# Shaping a minibinder against a Bifidobacterium antitoxin

The target was the antitoxin component of a Bifidobacterium toxin-antitoxin system, or possibly one domain of it. Its site was a mostly helical surface, where alanines and leucines lay among charged and polar side chains.

Target sequence: MQRRYADQRFRDDTNLIRLAEHLARASRDANAVASAQELEADYMRFNSVAMDMVQAQEAVRKLSDGFLEEVPQLPWHELRGLRNAIVHEYDEIDPDALYVTATVDVPRLLAQLQPYLDAIED

The binder had 78 residues and faced the site with three strands and a helix.

Starting binder: MSRSSDGRLFLFINRDGGSYVALAEYTTPRKTVFVAFMIKGLEELIEKAREFLSKFSGDEELIEELIEEALEKLERRQ

All structures, and every gain or loss in binding, were computed predictions that no experiment checked. Each mutant was made from, and compared with, the best design so far, called the template. Residues belong to the binder unless marked as the target's.

## Helix 2 and the neighboring sheet

The first mutant changed R to K at position 77 in helix 2, where arginine hydrogen-bonded to target N31. This was expected to help binding greatly, and the mutant became the template. Lysine only grazed target N31 and Y99, and some packing was lost elsewhere, so the contacts did not explain the gain.

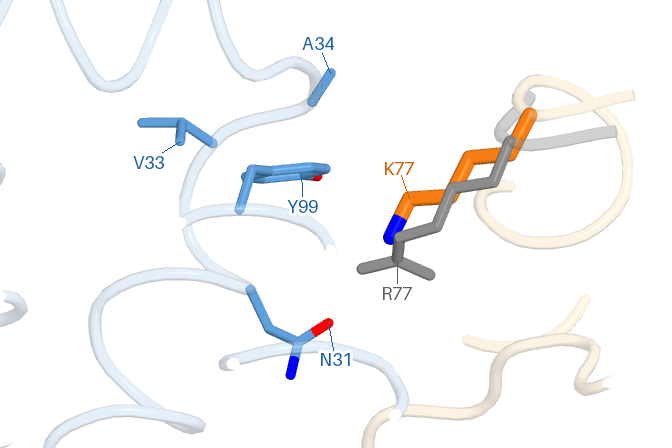
R to K at position 77, with the old side chain gray, the new one orange, and target N31, V33, A34 and Y99 blue. The close-ups each come from a single predicted structure, whose polar contacts are dashed; a bond that most other predictions lack is treated as absent in the text.

Next came E to N at position 25 in strand 3 and K to G at position 77. E25 had formed a salt bridge with target R28, while K77 made only light contact. The pair was expected to hurt badly. No reliable bound arrangement emerged; the lost charge pair or a helix loosened by glycine could have been responsible.

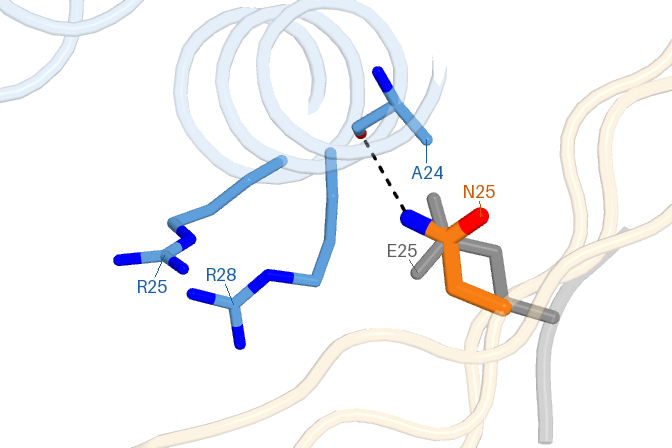
E to N at position 25, beside target A24, R25 and R28.

Another mutant combined F to D at position 12 in strand 2 with E to R at position 25. Both old residues touched target R28, and F12 also lay against target N31. These replacements were expected to hurt greatly, and the binder could not be placed with confidence. Arginine may have repelled target R28, though its effect was not isolated.

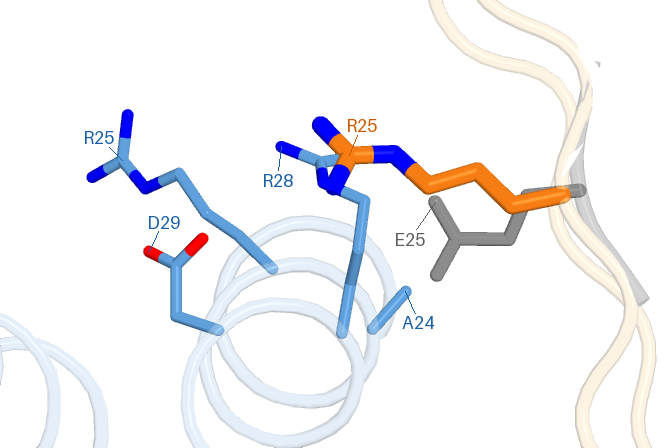
E to R at position 25, laid onto the template's pose near target A24, R25, R28 and D29.

## The sheet against the target helices

Four replacements came together: F to Y at position 12, R to E at position 15, F to M at position 34 and V to L at position 35. F12 met target R28 and N31, and F34, in strand 4, nestled among target A20, A24, L110 and L117. R15 and V35 brushed target V104 and Q114, respectively. The set was expected to hurt severely. Without a dependable model of the complex, the cause remained open.

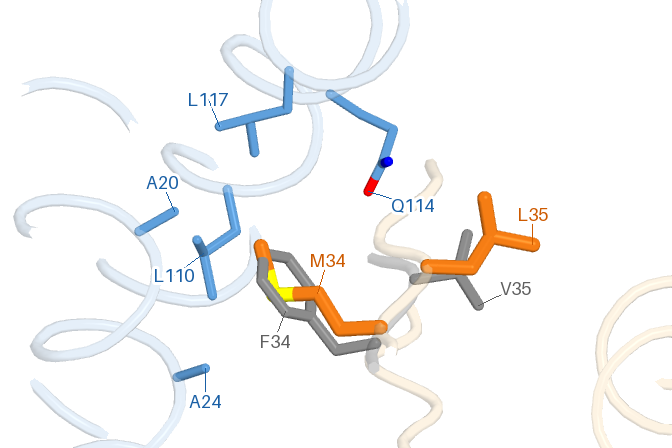
F to M at position 34 and V to L at position 35, with target A20, A24, L110, Q114 and L117.

A to H at position 36 replaced a strand 4 alanine that rested on target L110 and A111 and made a backbone hydrogen bond to target Q114. Histidine was expected to hurt greatly. The binder's placement became uncertain, plausibly because the ring was too large for this close approach.

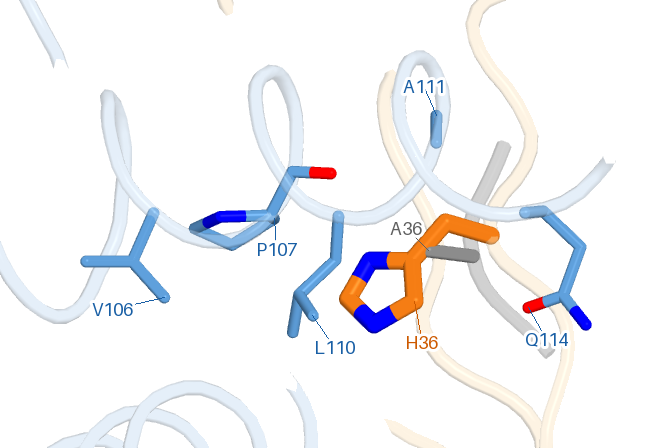
A to H at position 36, near target P107, L110, A111 and Q114.

In strand 3, V to S at position 21 accompanied A to V at position 22. V21 had packed against target V104, P107 and R108, while A22 skimmed that proline. The combination was expected to hurt badly. S21 retained only the proline contact and V22 had no steady partner, suggesting that useful nonpolar packing had been lost.

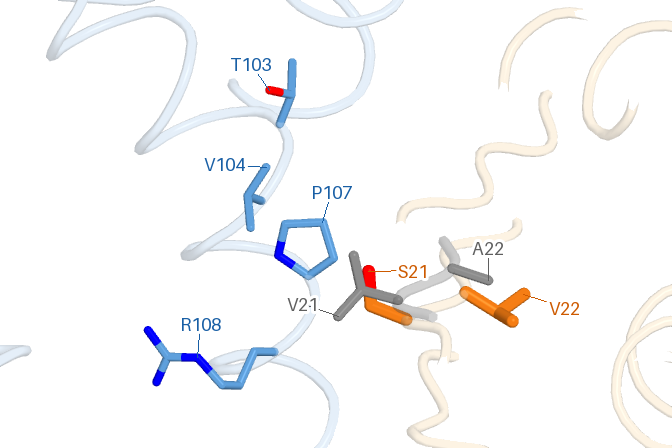
V to S at position 21 and A to V at position 22, with target T103, V104, P107 and R108.

F to N at position 37 replaced a strand 4 residue that scarcely reached target A111. It was expected to hurt a great deal. Asparagine kept that faint contact, but D16 lost its packing on target V104, as did V21 on target R108. The phenylalanine may have supported the sheet that positioned them.

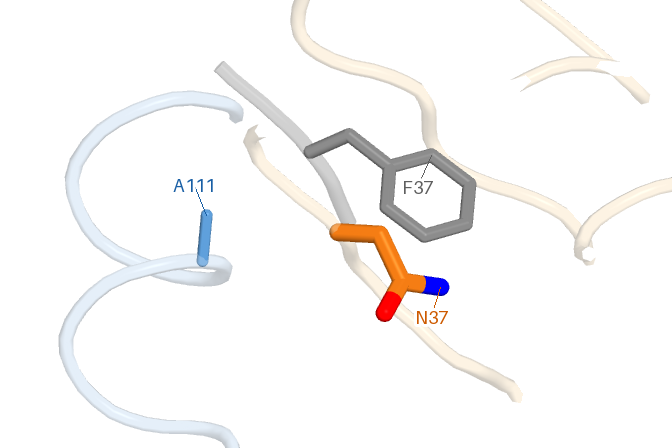
F to N at position 37, beside target A111.

The next mutant carried F to E at position 10, N to H at position 14, T to G at position 32 and F to Y at position 34. F10 and, faintly, T32 had touched target R28; N14 hydrogen-bonded to target N31 and the backbone of target T103; F34 covered its nonpolar patch. Together they were expected to hurt greatly. H14 gained contacts with target V104 and P107 but lost the bond to target N31, while Y34 left target L110 and L117. A hydroxyl may have suited that patch poorly, though any of the replacements could have contributed.

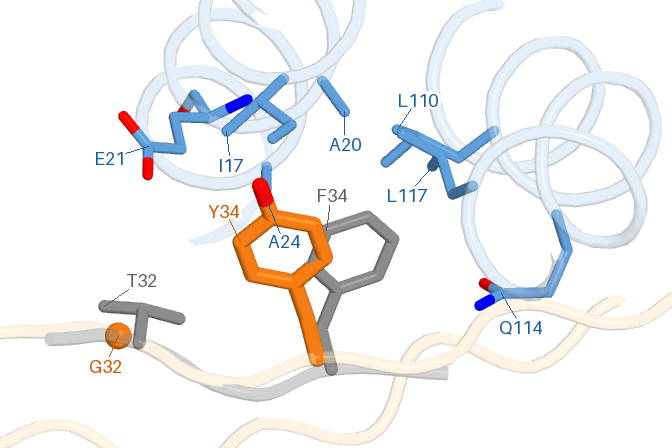
F to Y at position 34 and T to G at position 32, with target A20, A24, L110 and L117.

F to S at position 12 was paired with V to R at position 35. F12 had leaned on target R28 and N31, and V35 lightly touched target Q114. The pair was expected to help, and both entered the template. S12 hydrogen-bonded to target N31, while R35 lay along target Q114 and formed a salt bridge with target D118. L23 also gained packing on target A24 and R28. Better matching of polar partners was a plausible reason, but neither replacement was tested alone.

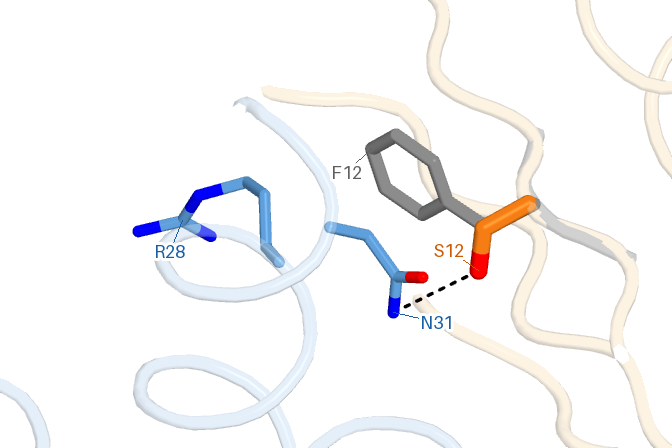
F to S at position 12, beside target R28 and N31.

A to V at position 36 again altered the alanine that met target L110, A111 and Q114. Valine was expected to hurt. It packed on target P107 and A111, but the backbone hydrogen bond disappeared, along with the salt bridge from D16 to target R108. As with histidine, extra bulk probably disturbed the seating of the sheet.

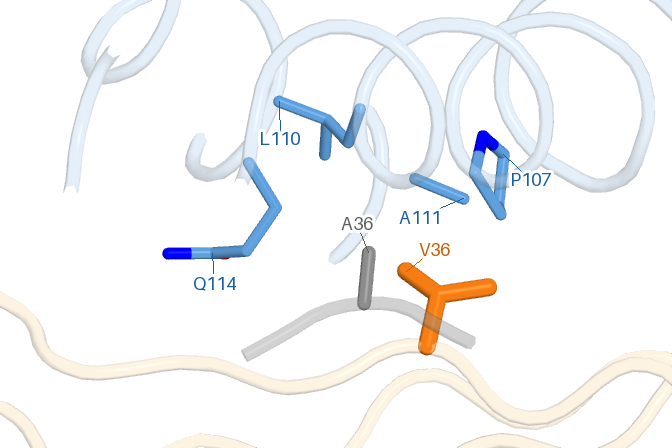
A to V at position 36, among target P107, L110, A111 and Q114.

One mutant joined S to E at position 12, A to G at position 22, E to M at position 25 and R to Q at position 35. In that order, the old residues had bonded to target N31, grazed target P107, and formed salt bridges with target R28 and D118. This group was expected to hurt severely. E12 and M25 still packed against the target, but the hydrogen bond and both bridges were gone. Packing may have been a poor substitute, and glycine may have weakened strand 3.

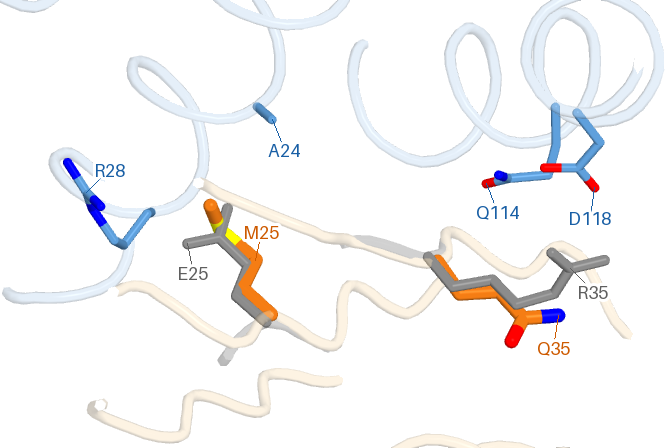
E to M at position 25 and R to Q at position 35, with target A24, R28, Q114 and D118.

## The binder helices and strand 4

F to K at position 56 in helix 1 came with K to M at position 73 in helix 2. F56 had no steady target contact, and K73 just reached target N31. These replacements were expected to help and were carried forward. M73 and K77 now packed on target A34, and R76 formed a salt bridge with target E38. Helix 2 seemed better seated, although K56 could have contributed indirectly.

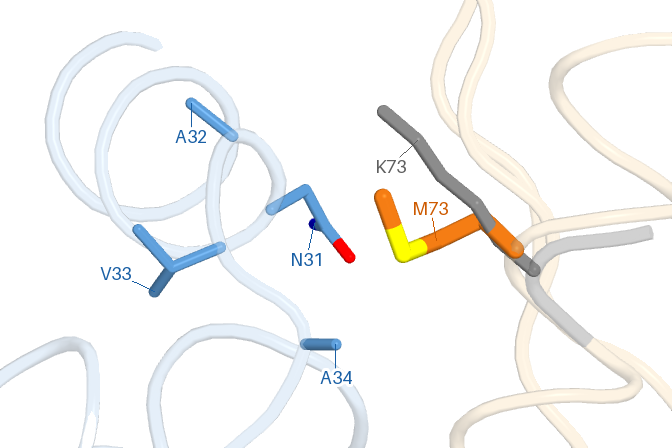
K to M at position 73, near target N31, A32, V33 and A34.

Then came F to S at position 34, R to L at position 35, M to Q at position 73 and K to M at position 77. F34 had covered the nonpolar patch, R35 paired with target D118, and both helix residues touched target A34, with K77 also bonding to target N31. The changes were expected to hurt greatly. S34 and Q73 made only glancing contacts, M77 lay on target Y99, and the bridges to target D118 and E38 vanished. Both sheet and helix had probably lost some grip.

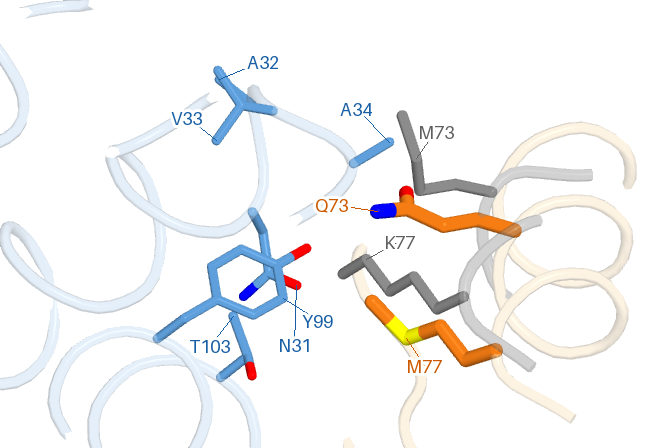
K to M at position 77 and M to Q at position 73, with target N31, V33, A34 and Y99.

Another set comprised T to V at position 27, M to H at position 38, I to L at position 39 and S to V at position 54. Of the old residues, only M38 in strand 4 had a steady partner, target R108. The set was expected to help and became the template. H38 kept that contact, V27 in strand 3 reached target R28, and L23 gained target L110. The added packing may have mattered, as may effects of L39 and V54 within the binder.

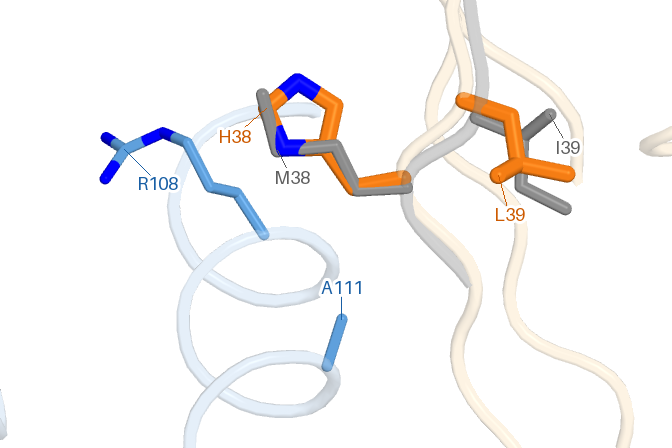
M to H at position 38 and I to L at position 39, beside target R108 and A111.

R to D at position 35 was combined with F to Y at position 37. R35 had engaged target Q114 and D118, while F37 brushed target A111. Binding was expected to stay about the same, so the template was retained. The salt bridge disappeared, and F34 traded packing on target A24 for packing and a backbone hydrogen bond with target Q114. Either this compensated, or the bridge had contributed little.

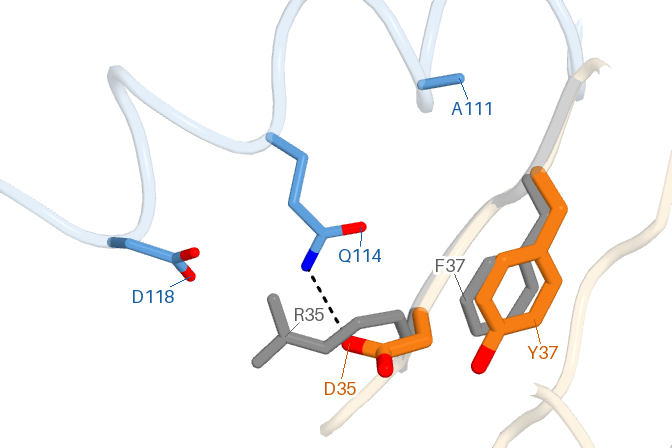
R to D at position 35 and F to Y at position 37, with target A111, Q114 and D118.

A to W at position 22 accompanied F to A at position 34. A22 had grazed target P107, and F34 spanned target A20, A24, L110 and L117. The pair was expected to hurt badly. Tryptophan added no contact, A34 hardly reached the target, and A36 lost its backbone bond to target Q114. Uncovering the patch was a likely cause, though the bulk of tryptophan could not be excluded.

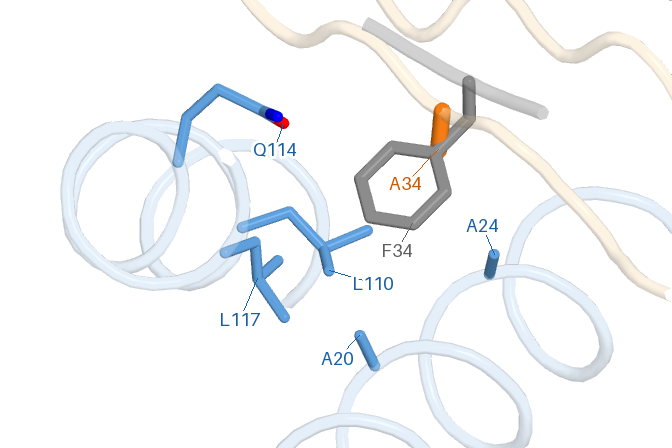
F to A at position 34, with target A20, A24, L110, Q114 and L117.

## The whole interface

The best design carried S12, V27, R35, H38, L39, V54, K56, M73 and K77, and was predicted to bind far better than the starting binder.

Final binder: MSRSSDGRLFLSINRDGGSYVALAEYVTPRKTVFRAFHLKGLEELIEKAREFLVKKSGDEELIEELIEEALEMLERKQ

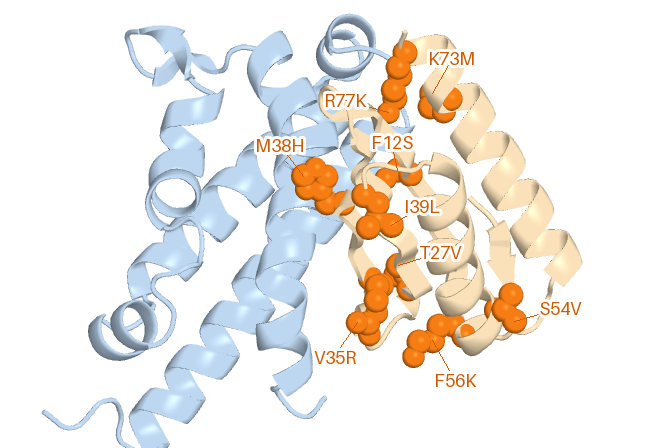
The final complex, with the target pale blue, the binder pale orange, and side chains that differ from the start as orange spheres.

The predictions favored a closely seated sheet with phenylalanine at position 34 over target A20, A24, L110 and L117, and valine at position 21 against target V104, P107 and R108. Single replacements supported a small alanine at position 36, phenylalanine over asparagine at position 37, and lysine over arginine at position 77. The other preferences were less certain because they came from combined replacements or from contacts alone.

Around this center, the models favored the small polar S12 and N14 near target N31, and the acidic D16 and E25 opposite target R108 and R28. In helix 2 they favored the nonpolar M73 against target A34, with R76 paired to target E38. The charge at position 35 appeared negotiable, at least alongside tyrosine at position 37. The predictions argued against adding bulk at position 36, removing the ring at position 37, and combinations that gave up F34, V21 or the negative charge at position 25.